# Nanobody designs against an organic solvent tolerance-like domain

The target was the organic solvent tolerance-like N-terminal domain-containing protein from Pseudobdellovibrionaceae bacterium.

Target sequence: MIKIISAISTLVFATSAFAGNRAIELSVDLSLNGKHIMSPTILMKDGEKTTVTSGHGADRTYMEVIATEKTLNNKKAVHMNFVVGTFTASGRKTVLASSTLITRDNNRGEIQTTEKDGETVVISAKPTMK

Starting nanobody (VHH), numbered sequentially: QVQLVESGGGLVQTGDSLRLSCAASGRTFILPLMGWFRQAPGKERELVAAITRDRRITYYADFAKGRFTISRDNAKNMLYLRMSSLKPEDTAVYYCAAARRDIVSDDDDYYDYWGQGTQVTVSS

Computed backbone of the complex, before any changes:
Amino acid sequence: MIKIISAISTLVFATSAFAGNRAIELSVDLSLNGKHIMSPTILMKDGEKTTVTSGHGADRTYMEVIATEKTLNNKKAVHMNFVVGTFTASGRKTVLASSTLITRDNNRGEIQTTEKDGETVVISAKPTMK
Amino acid sequence: QVQLVESGGGLVQTGDSLRLSCAASGRTFILPLMGWFRQAPGKERELVAAITRDRRITYYADFAKGRFTISRDNAKNMLYLRMSSLKPEDTAVYYCAAARRDIVSDDDDYYDYWGQGTQVTVSS
């Protein structure tokens, strides 16, 4: 299975063949300190980790996402775990924020994390079960 | 037992601002997650905004983004919602809610404690 990660300001959708597993489509917007970073549309297997990277060189930003189907009182919901970060000069990942959001299917929500150094990470996400 | 009591609702005009308050009382604790829901007649109850105990994480629904601000004062056990640029579509009963876990969820079944609600009416 192949997942394609899109760049800033362009929605890139890659077709992947899914064998027997339910898929979750995520429409995500990521901003750091008020600046838009990326707007990927991600098609992923339930429970698999997907990484999206935006930018070039030392200014790259990554977002790791795990999305899992949940059922709450007979209604479909999606549990979304996000890790957002950057890279050191040596290429090692550095985490800026980690957050978790649970929404009902097809509901867009926006979560903001304010870190102790005053940096803000804003994630807007809409999950769609396929 | 936890008791949540909302106040600050009322009748206002389009474009006005309003601040809702929620007093939390009960045995000793600071709730891990607090939020505001609203319910208009004939509609499902929907999450407006939420905030964690350490105030590091906030959530806003699309309709609230840029107009509403959630905050909390843990020393006073108060939750607030400042609403600006109010529209007739914001007319609803607003509920204070809280959960024993700090994962943000828009599903009202996630929340363990609820207030009785306060009416906000926005006229044209």

All structures and binding outcomes described here are computational predictions, and none was measured experimentally.

## 1. Design I57L + Y59P

I57L + Y59P ranked far worse than the starting nanobody, the initial reference. In the binder's CDR2, I57 had rested against target I111, and Y59 against target L101 and G109. After the edits, the binder could not be placed reliably. Proline removes the aromatic ring and lacks a backbone NH, so it may have disturbed the neighbouring backbone hydrogen bonds to the target strand, although the two edits were not separated.

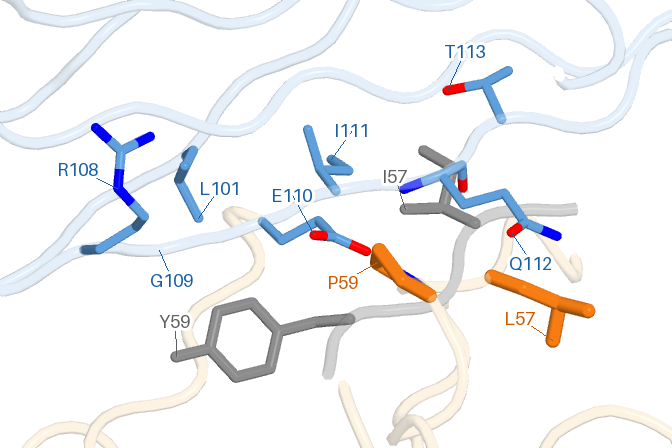
Y59P and I57L near target L101, G109 and I111, with old side chains in gray, new ones in orange and target residues in blue. In every panel, a dashed line is a polar contact in that particular model; some don't hold up in repeat predictions, and the text doesn't count them.

## 2. Design F29S + P32L

With F29S + P32L, the modelled interface improved greatly, and this design became the reference. Neither CDR1 position touched the target consistently before or after, so direct contacts did not explain the gain. An indirect effect on loop conformation was possible, but neither edit could be credited individually.

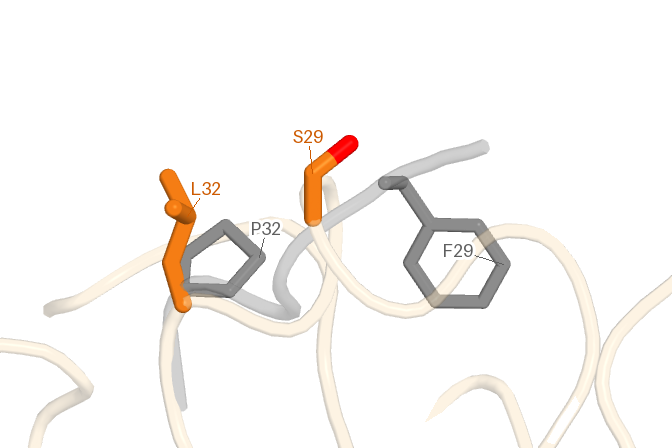
F29S and P32L, with no target residue close enough to be drawn.

## 3. Design D107E

D107E ranked about level with the reference and was not retained. In CDR3, D107 lay against target L72 and formed a salt bridge with target R104. Glutamate kept both interactions and added side-chain contact with R104, suggesting that either acid could reach this basic partner.

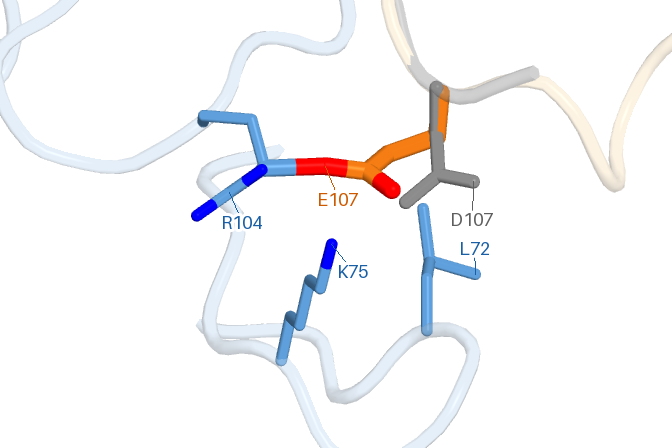
D107E beside target L72, K75 and R104.

## 4. Design R56L + D106N

The modelled interface deteriorated sharply with R56L + D106N. In CDR2, leucine preserved the backbone hydrogen bond to target T114 but lost the arginine's salt bridge with target E115 and its packing against T113 and T114. In CDR3, asparagine kept most of the contacts of D106 but lost the hydrogen bond to target N107. Each edit removed a charge and a polar interaction, and either could have driven the decline.

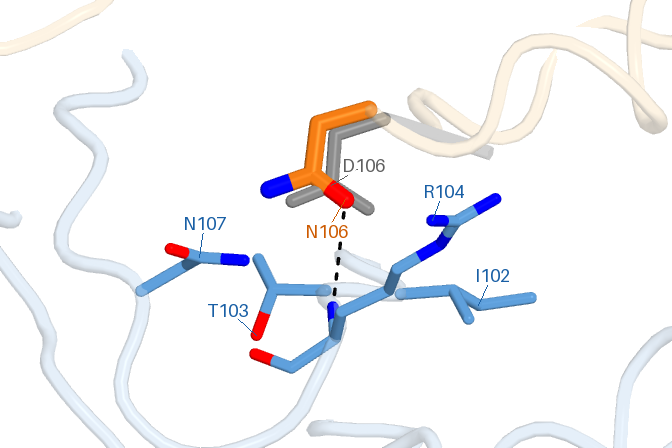
D106N with target I102, T103, R104 and N107.

## 5. Design T58W + D107E

T58W + D107E ranked far below the reference. No dependable binding arrangement was predicted, whereas CDR2 residue T58 had previously paired its backbone with target Q112, and binder D107 had contacted target L72 and R104. Because D107E alone was neutral on the same reference, tryptophan was the likelier cause. Its broad, rigid ring may have fitted poorly beside the paired strands.

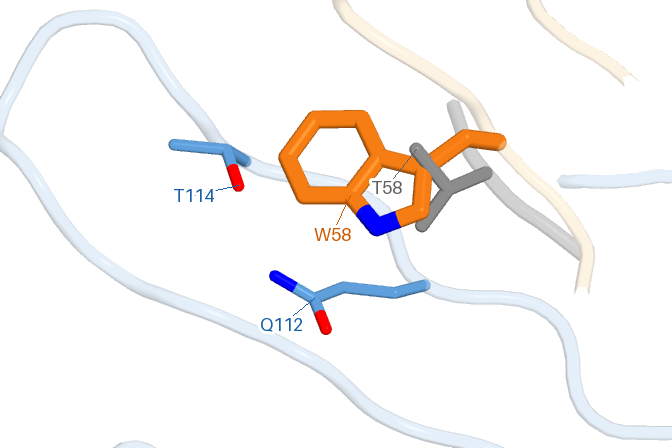
T58W near target Q112 and T114.

## 6. Design T58R

T58R ranked better and was carried forward as the new reference. Arginine made the same backbone hydrogen bond to target Q112 as threonine had. Nearby, binder framework residue Y60 gained contact with Q112, while binder R56 stopped packing against target T114. The arginine side chain acquired no steady partner, so the benefit may have come from a small adjustment in how CDR2 lay along the target strand.

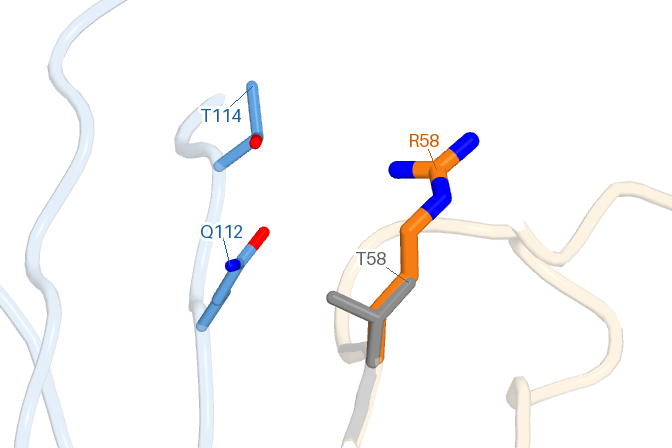
T58R alongside target Q112 and T114.

## 7. Design Y59F + D107Y

Y59F + D107Y left the ranking essentially unchanged, and the reference stood. Binder F59 covered target L101 and G109 as tyrosine had. Binder Y107 gave up the salt bridge with target R104 but lay against target L72, K75, A77 and R104 and hydrogen-bonded to the K76 backbone. Binder D106 also gained contact with R104. Broader packing may have compensated for the lost charge pair.

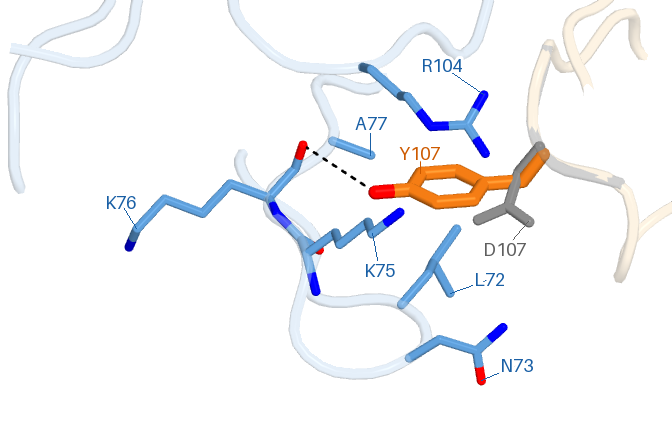
D107Y among target L72, K75, K76, A77 and R104.

## 8. Design Y59S

Y59S caused a large deterioration in the modelled interface. Serine hydrogen-bonded to the backbone of target E110 but no longer covered L101 and G109. Losses spread into the binder framework: Y60 lost its backbone bond to target E110, D62 its contact with target R108, and E44 its salt bridge with target K75. New CDR3 interactions, from S105 to target I102 and from D108 to target R104, did not compensate. The ring at position 59 thus appeared to support the seating of the surrounding residues.

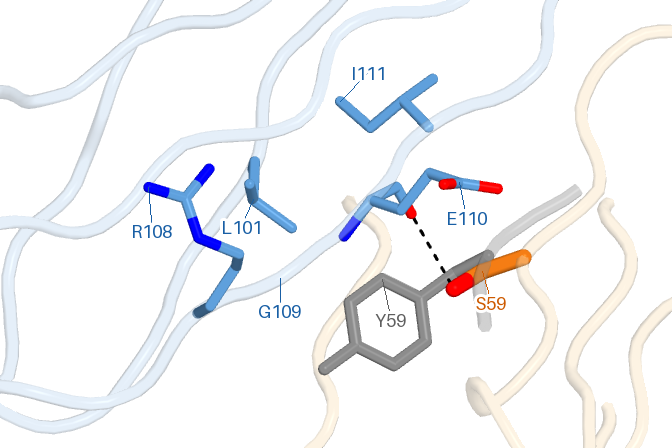
Y59S near target L101, R108, G109 and E110.

## 9. Design R58N + I103T

R58N + I103T ranked worse than the reference. Binder N58 retained the backbone bond to target Q112, and T103 in the binder's CDR3 still touched target T100 and I102, so the contacts offered no clear explanation. Asparagine may have forfeited the advantage of arginine, or the smaller, more polar threonine may have buried target I102 less effectively.

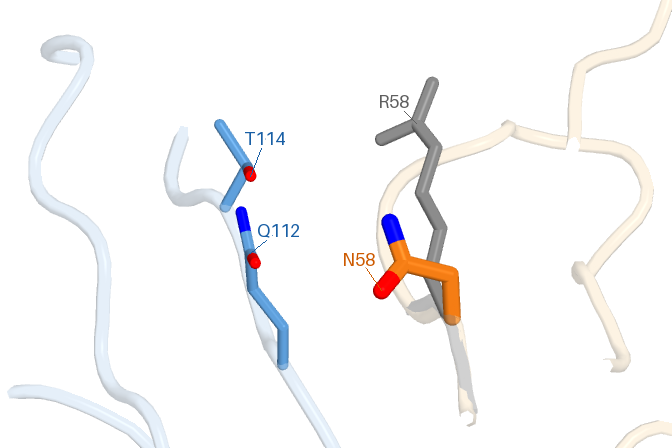
R58N beside target Q112 and T114.

## 10. Design D106S

On its own, D106S ranked far worse. Binder D106 had paired its backbone with target I102, rested against T103, and hydrogen-bonded to N107 and the R104 backbone. Serine maintained the bonds to I102 and R104 but lost the T103 and N107 contacts. Its short, neutral side chain was probably unable to span the site that the carboxylate had occupied.

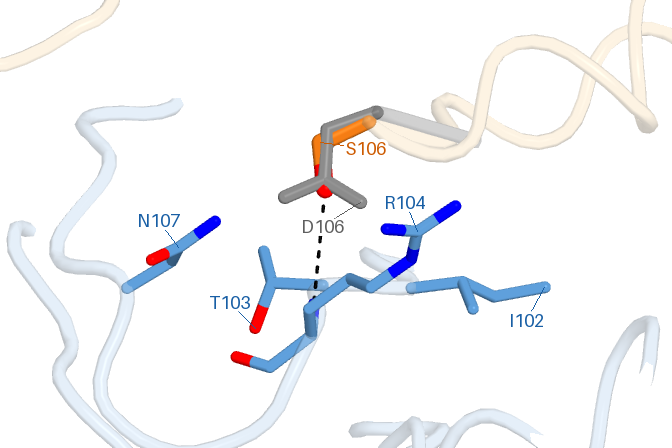
D106S with target I102, T103, R104 and N107.

## 11. Design Y59F

The modelled interface neither improved nor deteriorated appreciably with Y59F, and tyrosine was kept. Phenylalanine preserved the contacts with target L101 and G109. Together with the serine result, this indicated that the ring mattered at binder position 59, while the hydroxyl was dispensable.

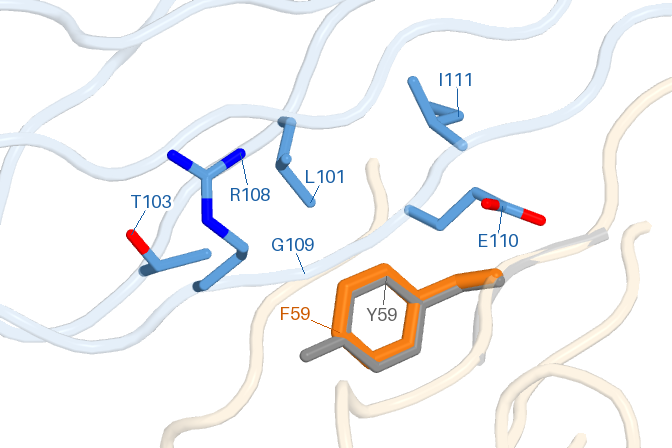
Y59F near target L101, G109 and I111.

## 12. Design R58K

R58K ranked on a par with the reference and was not adopted. Lysine maintained the backbone hydrogen bond to target Q112. The equivalence suggested that a long, flexible, positively charged side chain suited binder position 58, with no particular need for the guanidinium group of arginine.

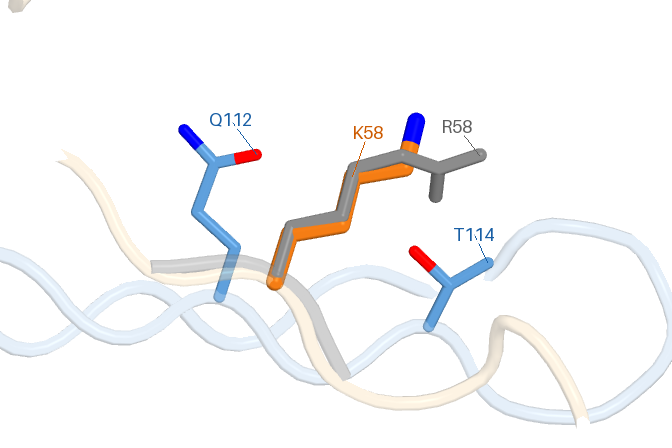
R58K next to target Q112 and T114.

## 13. Design I57V + Y59V

For I57V + Y59V, the ranking fell far below the reference. The prediction gave no trustworthy placement of the binder. Both edits shortened CDR2 side chains that had covered target I111, L101 and G109. Valine favors strands, but hydrophobicity and strand preference apparently did not suffice. Removal of the ring at position 59 was a plausible cause, though a contribution from I57V could not be excluded.

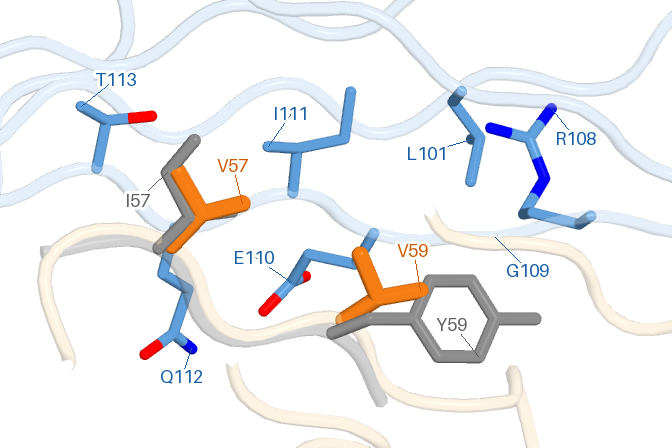
Y59V and I57V near target L101, G109 and I111.

## 14. Design I103T + D106K

I103T + D106K also ranked far worse. The modelled complex became too uncertain to assign contacts. Binder I103 had lain against target T100 and I102, while binder D106 had engaged the target segment from I102 to N107. Lysine placed a positive charge near target R104 and R108 and could not accept hydrogen bonds through its side chain. That mismatch was a likely factor, but I103T had also been present in an earlier design that ranked worse.

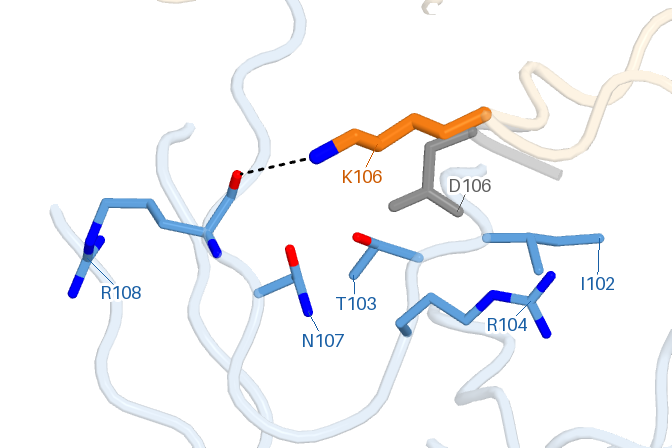
D106K near target T103, R104, N107 and R108.

## 15. Design D106G

With D106G, the modelled interface deteriorated markedly. Glycine kept only the backbone pairing with target I102, losing the contacts with T103, R104 and N107. Binder V104 gained contact with target I111, and binder S105 with target I102, without rescuing the design. As with serine, backbone pairing appeared insufficient in the absence of the aspartate side chain.

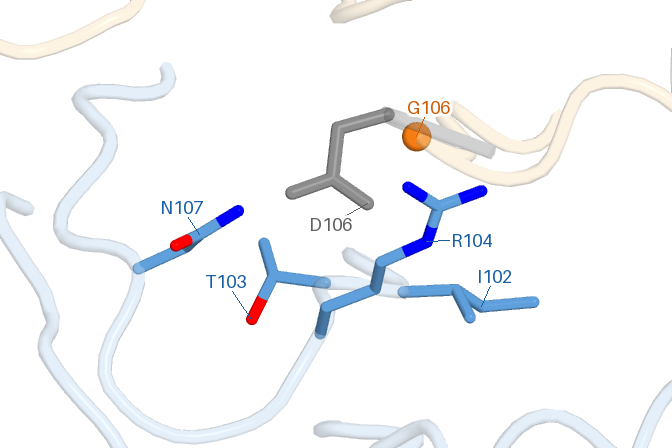
D106G beside target I102, T103, R104 and N107.

## 16. Design S105Y + D107E

S105Y + D107E improved the modelled interface and became the reference. In CDR3, S105 had only grazed target I102, whereas Y105 nestled against target L72, A77, I102 and T103. Binder E107 moved off L72 and formed salt bridges with target K75 and R104. Binder D109 gained a salt bridge with K75 and a backbone hydrogen bond to target N73, while framework residues E44 and K65 lost their salt bridges with target K75 and E110, respectively.

Since D107E alone had been neutral on an earlier reference, the tyrosine's coverage of a largely hydrophobic patch was the likelier source of the gain. S105Y was not tested alone, however, and the edits may have cooperated.

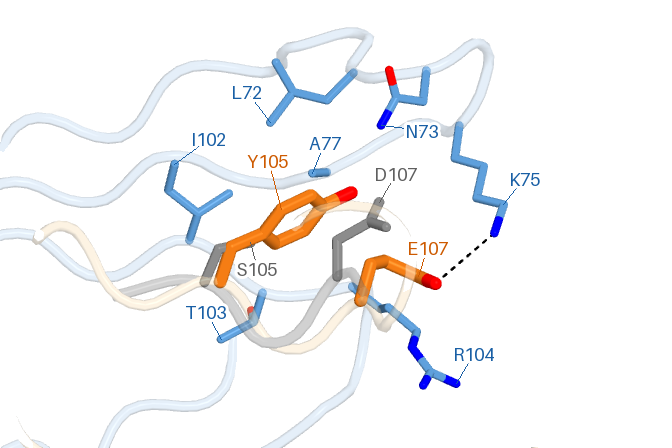
S105Y and D107E among target L72, K75, A77, I102, T103 and R104.

## Final design and target preferences

The best design overall carried F29S + P32L + T58R + S105Y + D107E. It ranked far better than the starting nanobody, and its interface was predicted with confidence.

Final sequence: QVQLVESGGGLVQTGDSLRLSCAASGRTSILLLMGWFRQAPGKERELVAAITRDRRIRYYADFAKGRFTISRDNAKNMLYLRMSSLKPEDTAVYYCAAARRDIVYDEDDYYDYWGQGTQVTVSS

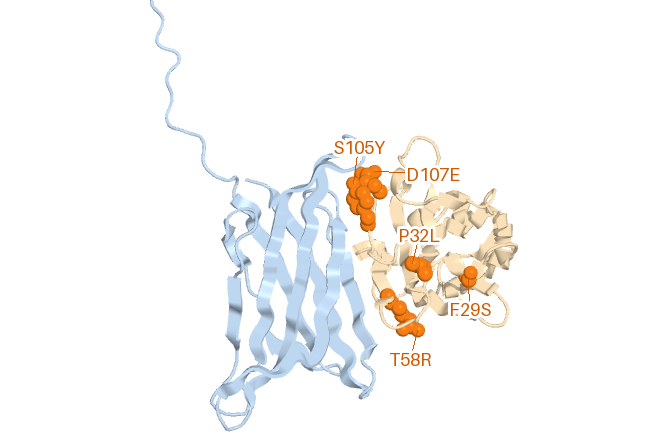
The whole final complex, with the target in pale blue, the binder in pale orange and side chains that differ from the start as orange spheres.

The predictions favored a binder that paired its backbone with two target strands: binder residues 56, 58 and 60 with target T114, Q112 and E110, and binder residues 104 and 106 with target I102. Along the first strand, they favored an aromatic ring, tyrosine or phenylalanine, at binder position 59 over target L101 and G109, and arginine or lysine at position 58. Binder R56 opposite target E115, I57 against target I111, and I103 against target T100 and I102 were best retained, although each was changed only alongside another edit.

In CDR3, the clearest preference was for aspartate at position 106, reaching target T103, R104 and N107. Tyrosine at 105, over target L72, A77 and I102, was favored in combination with E107 beside target K75 and R104. Position 107 was otherwise permissive, accepting aspartate, glutamate or tyrosine. The CDR1 pair S29 and L32 was strongly favored despite making no steady target contact.

The predictions argued against replacing D106, removing the ring at position 59 and, by inference, placing tryptophan at position 58. Additional contacts elsewhere did not offset the loss of either D106 or the ring.